# Side-chain swaps in a minibinder against ParE

The target is the plasmid stabilization protein ParE from Pseudomonadaceae.

Target sequence: MKYRISAEARQDLADILVYSAQHFGSAARKRYQSLLVSSFNLIAAEPYGPVSLPRDELQEGLRSLYLAHAQRGIPSEQRVGQPRHVVFYRIAADDVIEIVRLLHDLMEPKEHLASPQ

Starting binder sequence: MKYNPLMDLTFEEAAEYIAEITGSLTAEEIKNFTDEQVDELFESFLSRGASYEEQVLLLLFLAQRKEERLKQ

Co-folded model of the target and the binder:
């Protein structure tokens, strides 16, 4: 499946990479780059797999995946120490995976996702 | 040399790879894009079927662009 990264998700991802570089250096940013690629590959391979959670209470058709689940395919020396972000995505009408947001696990998703009542 | 996501690229190098992929933009133009132009760049890559690796390149560029703006 193909991917589309929403404008908001692009900013989320860029902020994560900037934070990693500023606080832990370029090697840590590189590890986060690898983790992001691994997570996108995992979502493409198993968009409804066992580590993907339905989040219809936030938006219809929305799913979430903790980045930590994408570390299994990465050698331990190249892993992010404790990844704390959650990928929110959906399958768009054109059968493309849309990456909607990446939020820190301490953030309240309702405050950061558009949700009608 | 083709981009792979394990490369640790500078701001200039990221812009150069993006320019090569587009074939129509220069690195200098890309480095000077407004926020809106960067969003359009992402949409352009998506419409041409950009790989995961190419989308990561754009994200790295965006991150480094933000860092450059913080230095000012």
């Amino acid at each position: 499946m193909k991917y589309r990264i929403s404008a908001e998700a692009r900013q989320d991802l860029a902020d994560i990479l900037v934070y990693s570089a500023q606080h832990f250096g370029s090697a840590a940013r590189k590890r986060y780059q690898s983790l992001l690629v691994s997570s996108f590959n995992l979502i493409a391979a198993e968009p409804y797999g066992p580590v993907s959670l339905p989040r219809d209470e936030l938006q219809e058709g929305l799913r979430s995946l903790y980045l930590a689940h994408a570390q299994r395919g990465i050698p331990s020396e190249q892993r992010v120490g404790q990844p704390r972000h959650v990928v929110f995505y959906r399958i768009a009408a054109d059968d493309v995976i849309e990456i909607v947001r990446l939020l820190h696990d301490l953030m309240e998703p309702k405050e950061h996702l558009a949700s009608p009542q | 040399m083709k981009y792979n996501p394990l490369m640790d690229l500078t701001f200039e190098e990221a812009a150069e790879y993006i320019a090569e992929i587009t074939g129509s933009l220069t690195a200098e133009e890309i480095k000077n894009f407004t926020d809106e132009q960067v969003d359009e760049l992402f949409e352009s890559f998506l419409s041409r079927g950009a790989s995961y690796e190419e989308q990561v390149l754009l994200l790295l560029f965006l991150a480094q662009r933000k860092e450059e703006r913080l230095k000012q």

All structures and binding effects described here are computed, and would need experiments to confirm them.

## 1. S47E

Compared with the starting binder, the variant carrying S47E shows a predicted gain in affinity for ParE. Neither serine nor glutamate at this helix 3 position keeps a lasting contact with the target, so contacts do not explain the gain. The added negative charge may suit nearby basic ParE residues. S47E is kept in the template, the best design so far, on which each new variant is built.

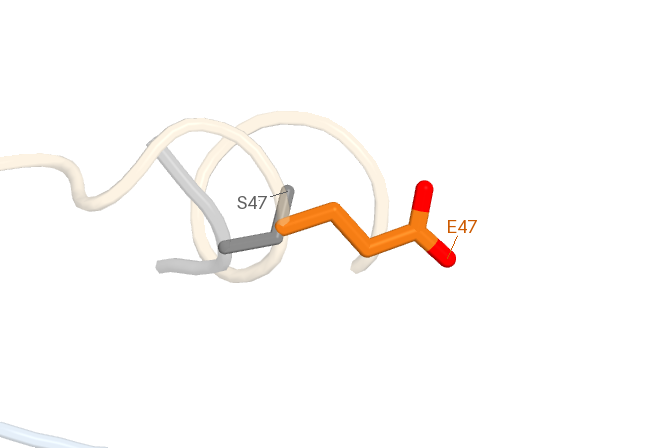
The S47E swap, with the old side chain in gray and the new in orange; target residues, blue in other close-ups, are too distant to appear. These views use one predicted model apiece and draw its polar contacts as dashes; the text follows the consensus of the predictions, so the two can differ.

## 2. L62Y and A63L

With L62Y and A63L, the binder is predicted to bind far less tightly than the template. In helix 4, Leu62 rests against ParE's Arg10 and Ala14, and Ala63 against its Ala14 and Leu17. The variant has no reliable placement on the target. Both swaps add bulk where two helices meet, so crowding is plausible, though either could be responsible. Neither is kept.

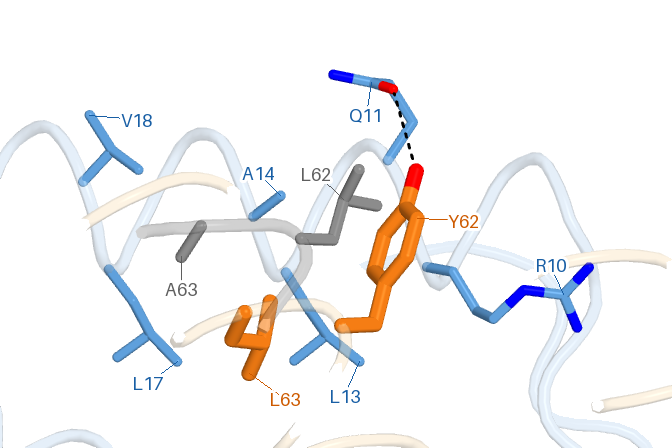
L62Y and A63L beside ParE's Arg10, Leu13, Ala14 and Leu17.

## 3. P5A and Q55I

Bearing P5A and Q55I, the binder is expected to bind much less strongly. The template's loop residue Pro5 touches ParE's Val37 and makes a backbone hydrogen bond to its Gln33, while Gln55 in helix 4 bonds to the backbone of ParE's Tyr3. No convincing complex emerges after the swaps. Isoleucine's side chain cannot form hydrogen bonds and alanine may loosen the loop, so both could contribute. The template stays.

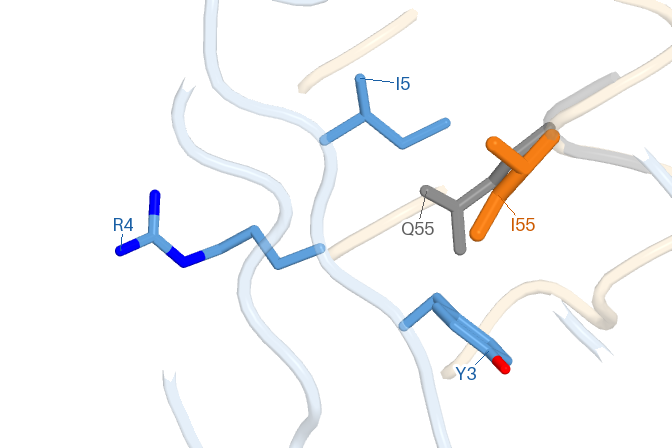
Q55I overlaid on the template's pose, near ParE's Tyr3, Arg4 and Ile5.

## 4. L60N and E67L

Built from the template, the variant with L60N and E67L is predicted to be neither much stronger nor much weaker. In helix 4, Asn60 trades leucine's packing against ParE's Arg29 and Gln33 for a hydrogen bond to Arg29. Leu67 still touches ParE's Val18 but loses glutamate's salt bridge to Arg29.

The binder also shifts. Its Pro5 lets go, its Met7 engages ParE's Arg29 and Lys30, and its Asp8 moves a salt bridge from Arg29 to Lys30. Gains and losses may roughly cancel, and the swaps are not carried forward.

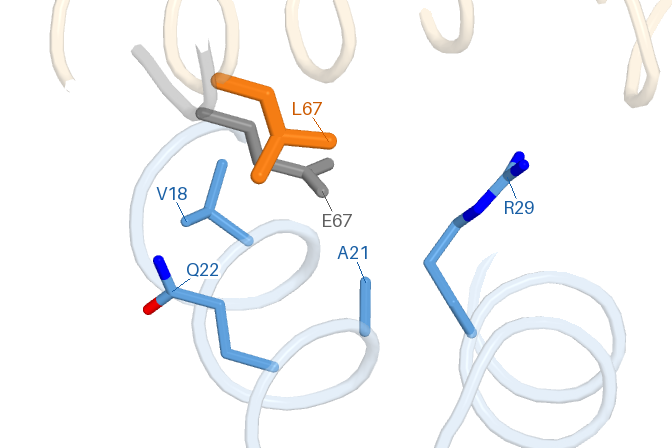
E67L with ParE's Val18, Ala21, Gln22 and Arg29.

## 5. L6R and L9F

Relative to the template, the binder carrying L6R and L9F shows a large computed loss of affinity. Both leucines lie in the binder's early loop, where Leu6 meets ParE's Ser34 and Leu9 only grazes its Arg29. The variant cannot be placed with confidence. Arginine may be unwelcome near ParE's positive Lys30, or phenylalanine may distort the loop. Both swaps are dropped.

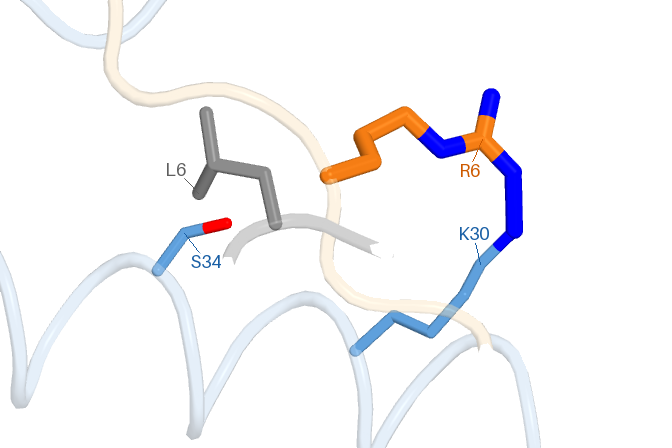
L6R next to ParE's Lys30 and Ser34.

## 6. L62E

With L62E, the modelled binder appears to bind far less tightly. Leu62 in helix 4 covers ParE's Arg10 and Ala14, and with glutamate there, no dependable binding mode remains. Although glutamate could in principle pair with arginine, this single swap suggests that the site needs nonpolar packing against alanine and the arginine's hydrocarbon stem. Leu62 stays.

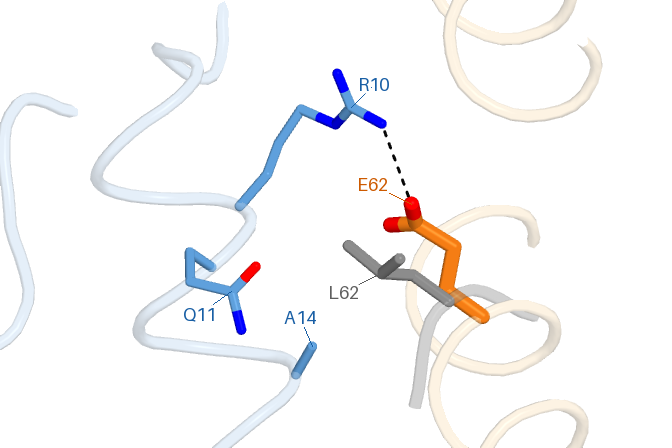
L62E facing ParE's Arg10, Gln11 and Ala14.

## 7. M7S and L70V

Bearing M7S and L70V, the binder is predicted to bind much more weakly. Met7 in the template's loop bonds through its backbone to ParE's Gln33, and Leu70, late in helix 4, skims ParE's Val18 and Gln22. The variant's position on the target is uncertain. These contacts explain little, since serine could make the same backbone bond and Leu70 is peripheral. Neither swap is retained.

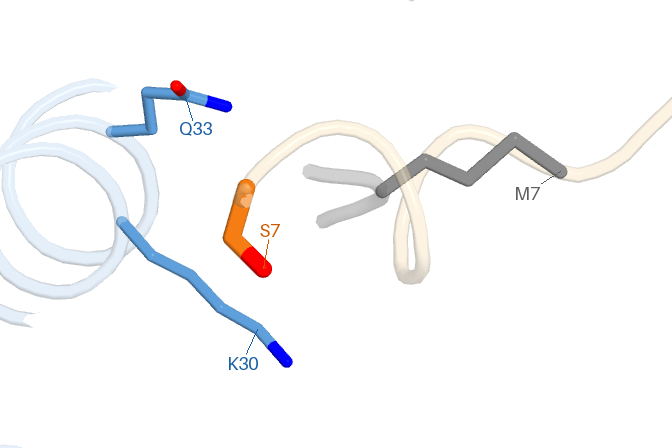
M7S overlaid on the template's pose, with ParE's Lys30 and Gln33.

## 8. M7S and F42D

The variant combining M7S and F42D is computed to be a far weaker binder than the template. Beforehand, Met7 has its backbone bond to ParE's Gln33, and Phe42 in helix 3 lies against ParE's Arg10. Afterward, no clear docking arrangement is found. Aspartate lacks the broad face that a ring offers arginine, which may matter, but M7S also appears in the previous loss and could contribute. The template is unchanged.

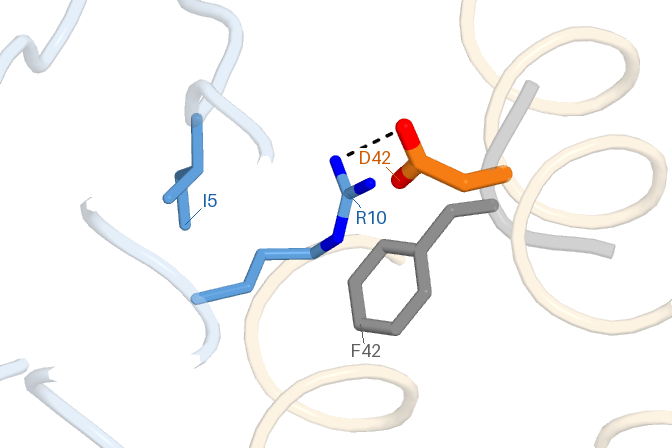
F42D near ParE's Ile5 and Arg10.

## 9. L59P and A63L

Against the template, the binder carrying L59P and A63L shows a steep drop in predicted affinity. In helix 4, Leu59 contacts ParE's Arg10 and Leu13, and Ala63 its Ala14 and Leu17. The variant yields no trustworthy complex. Proline lacks the backbone hydrogen that a helix needs and may kink this one, while Leu63 may crowd the target. Both are set aside.

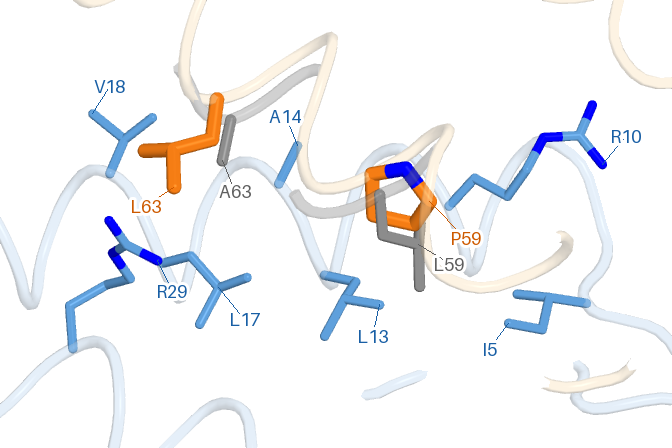
L59P and A63L among ParE's Arg10, Leu13, Ala14 and Leu17.

## 10. L9D

With L9D, the binder is expected to hold ParE far less tightly. Leu9 in the loop only brushes ParE's Arg29, yet aspartate leaves the binder without a well-defined placement. So slight a contact hardly explains the result. The leucine may instead support the binder's own fold, a role that a short, charged side chain would fill poorly. Leu9 is retained.

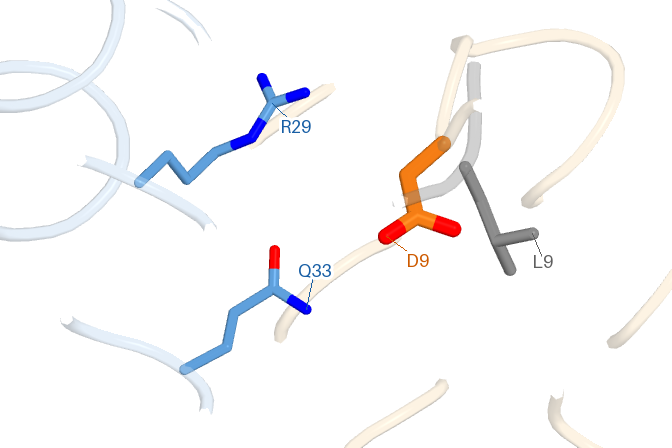
L9D overlaid on the template's pose, beside ParE's Arg29 and Gln33.

## 11. D39E and A63I

Bearing D39E and A63I, the binder binds much less strongly in the prediction. Asp39 in helix 3 just reaches ParE's Arg10, while Ala63 in helix 4 nestles against its Ala14 and Leu17. The new contacts cannot be assigned reliably. Because D39E preserves the charge, the bulky, branched Ile63 is the likelier cause, although no variant tests position 63 alone. Neither swap goes forward.

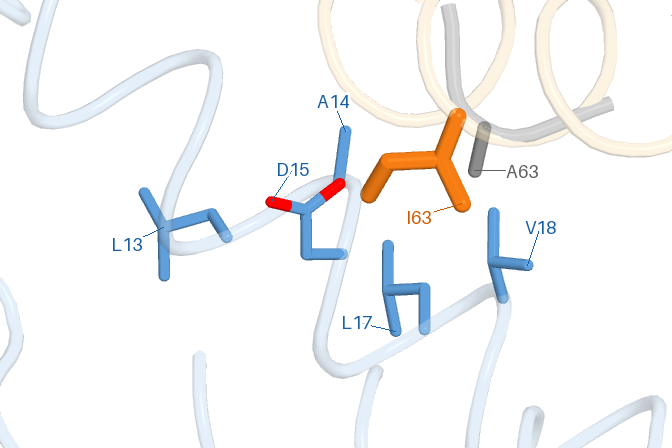
A63I overlaid on the template's pose, with ParE's Leu13, Ala14, Leu17 and Val18.

## 12. Y52D

Made from the template, the Y52D variant is predicted to be about equally strong. Tyr52 in helix 4 touches ParE's Tyr3, Val37 and Phe40 and hydrogen-bonds to its Asn41. Asp52 keeps only the Val37 contact and the Asn41 bond. The binder shifts, and its loop exchanges contacts as in variant 4. The ring thus seems dispensable, perhaps because the shift compensates. The template keeps Tyr52.

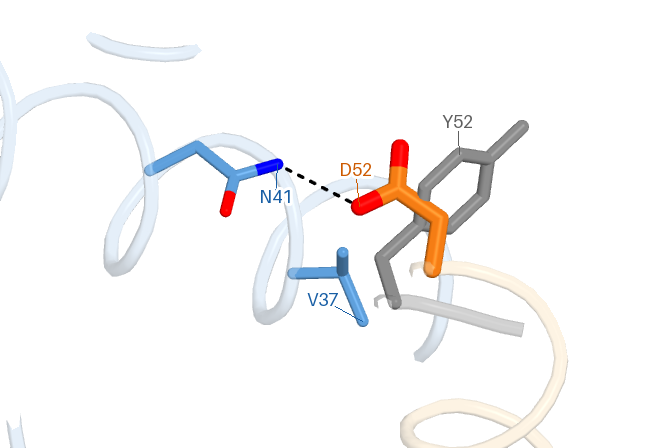
Y52D near ParE's Val37 and Asn41, with the template overlaid on the variant's pose.

## 13. L62F and L70F

In comparison to the template, the binder carrying L62F and L70F shows a large predicted loss of affinity. Along helix 4, Leu62 sits against ParE's Arg10 and Ala14, whereas Leu70 scarcely meets its Val18 and Gln22. With both rings present, no credible binding mode emerges. Phenylalanine is still nonpolar, so shape may be the difficulty, probably at the more closely packed position 62. Both leucines stay.

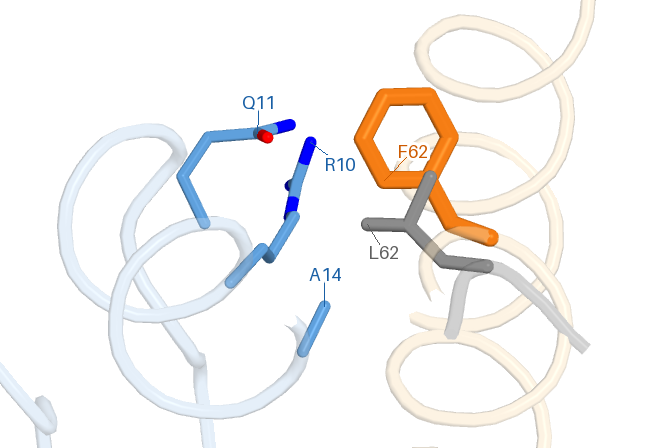
L62F overlaid on the template's pose, facing ParE's Arg10, Gln11 and Ala14.

## 14. F42E and L62T

With F42E and L62T, the modelled binder appears to bind much less tightly. The template's Phe42 and Leu62 converge on ParE's Arg10 from helices 3 and 4, and Leu62 also touches its Ala14. The variant finds no definite seat on the target. Two smaller, polar side chains probably strip away the packing around that arginine, though their shares cannot be separated. The template stands.

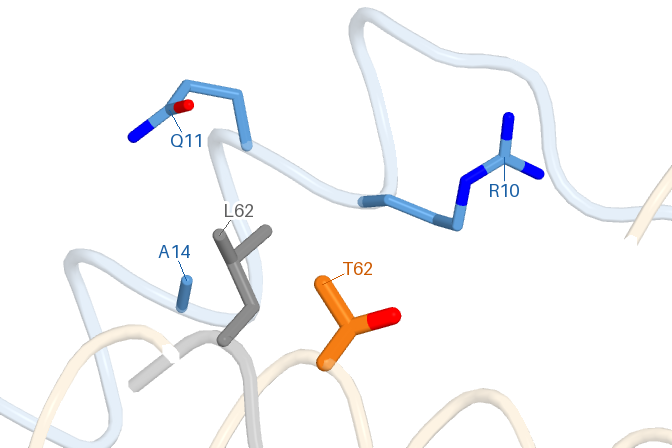
L62T with ParE's Arg10, Gln11 and Ala14.

## 15. L60V and Q64L

Bearing L60V and Q64L, the binder is predicted to bind far more strongly. In helix 4, Val60 keeps leucine's contact with ParE's Gln33 but gives up the one with Arg29. Leu64, like the glutamine before it, only grazes that arginine. Elsewhere, the binder's Leu46 reaches ParE's Lys2, its Tyr52 bonds to the backbone of ParE's Met1, and its Glu53 replaces Tyr52 against ParE's Val37.

A shorter residue at 60 may let the helix settle better, and leucine at 64 adds nonpolar surface, but neither swap can be credited alone. Both join S47E in the template.

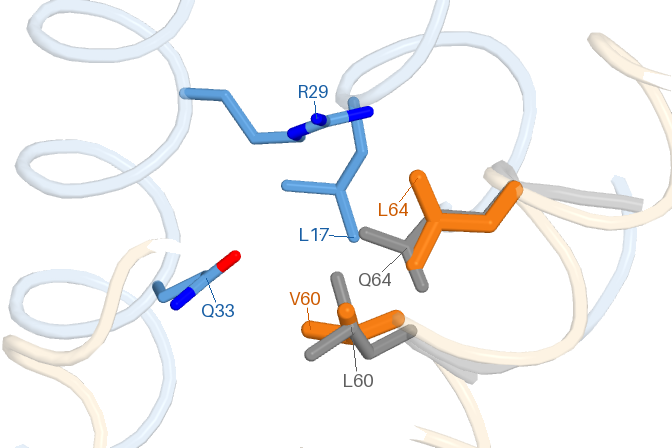
L60V and Q64L beside ParE's Leu17, Arg29 and Gln33.

## 16. L46W and E53F

Built from the new template, the variant with L46W and E53F is by far the weaker predicted binder. Leu46 in helix 3 lies against ParE's Lys2 and Arg4, and Glu53 in helix 4 against its Val37. The variant cannot be docked convincingly. Either large ring might overfill its space, and E53F also removes a negative charge. Neither is adopted.

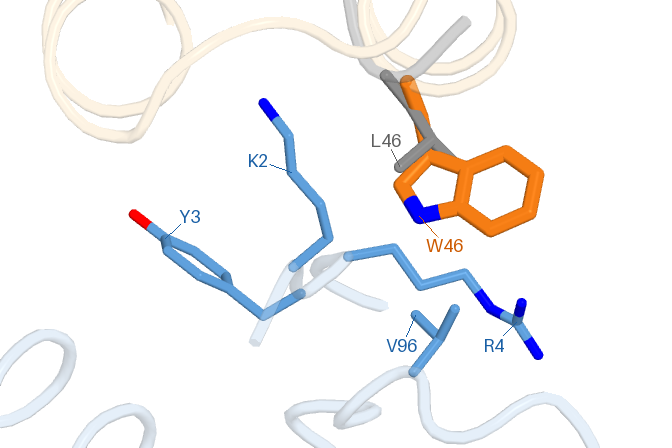
L46W among ParE's Lys2, Tyr3, Arg4 and Val96.

## 17. G49E and K66Q

Compared with the template, the binder carrying G49E and K66Q shows a sharp fall in computed affinity. Gly49, in a binder loop, lightly touches ParE's Lys2. Lys66 in helix 4 lies across ParE's Ala14 and Val18, hydrogen-bonds to its Gln11 and forms a salt bridge with its Asp15. The variant's binding mode is unresolved. Neutral glutamine cannot make that bridge, and replacing glycine may strain the loop, so either could matter. Both swaps are discarded.

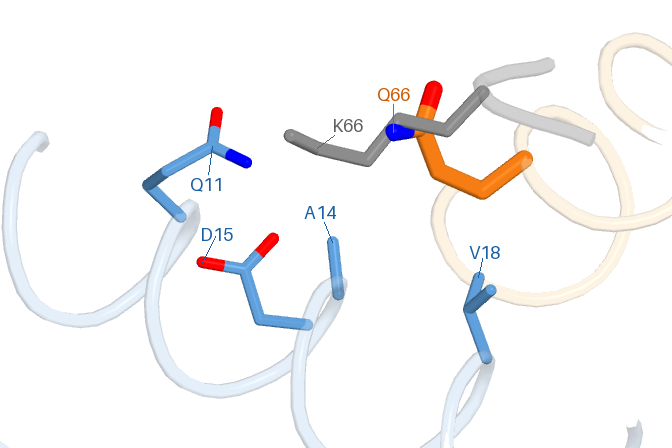
K66Q with ParE's Gln11, Ala14, Asp15 and Val18.

## 18. L6Y and V60A

With L6Y and V60A, the binder is predicted to bind far more tightly. In the loop, Leu6's contact with ParE's Gln78 gives way to a hydrogen bond from Tyr6's backbone to ParE's Lys30. In helix 4, Ala60 only skims ParE's Gln33, which also loses its contacts with the binder's Tyr3 and Pro5.

Helix 3 gains packing, with Asp39, Phe42 and Leu46 meeting ParE's Arg10, Ile5 and Tyr3, respectively. Less bulk at 60 and a rearranged loop may together allow a better fit, though their effects are not isolated. Both swaps enter the template.

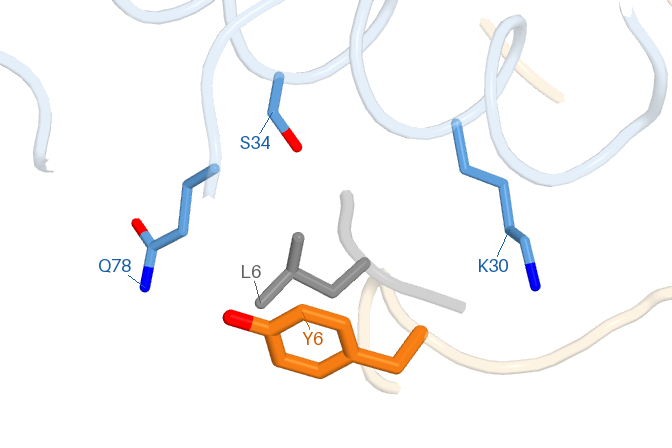
L6Y near ParE's Lys30, Ser34 and Gln78.

## 19. D39P and F42Y

Bearing D39P and F42Y, the binder is expected to bind far less strongly. In the template's helix 3, Asp39 leans on ParE's Arg10 and forms a salt bridge with it, while Phe42 touches ParE's Ile5 and Arg10. No reliable complex results from the swaps. Proline removes the charge and may disturb the helix, and tyrosine's hydroxyl may fit poorly beside isoleucine. Neither is kept.

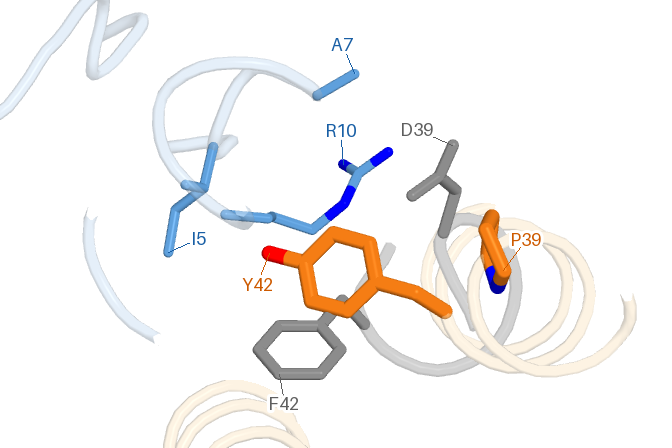
D39P and F42Y beside ParE's Ile5, Ala7 and Arg10.

## What ParE wants from a binder

The best design overall is variant 18, predicted to bind far more strongly than the start. It carries L6Y, S47E, L60A and Q64L.

Final binder sequence: MKYNPYMDLTFEEAAEYIAEITGSLTAEEIKNFTDEQVDELFESFLERGASYEEQVLLLAFLALRKEERLKQ

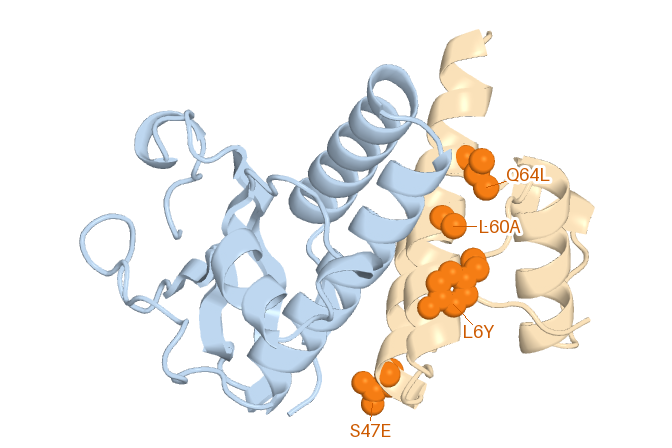
The final complex, with ParE in pale blue, the binder in pale orange and side chains that differ from the start as orange spheres.

The predictions favor a largely nonpolar face on helices 3 and 4. The binder's Phe42 and Leu46 cover ParE's strand at Tyr3 and Ile5, while Phe42 and Leu62 flank ParE's Arg10. Its Tyr52, Val56 and Leu59 gather around ParE's Val37, and its Leu64 now rests against ParE's Arg29. Small side chains appear preferable at binder positions 60 and 63, although that evidence comes entirely from paired swaps.

Around this face, the favored design matches charges, pairing its Asp8, Asp39 and Lys66 with ParE's Lys30, Arg10 and Asp15. Its Gln55 hydrogen-bonds to ParE's Tyr3 and Asn41, and the backbones of its Tyr6 and Glu47 bond to ParE's Lys30 and Lys2.

The clearest things to avoid are acidic replacements for the binder's Leu9 and Leu62, each enough alone to cause a large predicted loss. With less certainty, the predictions also disfavor prolines in the binding helices, polar groups at 42, large rings at 46 or 62, and loss of the positive charge at 66.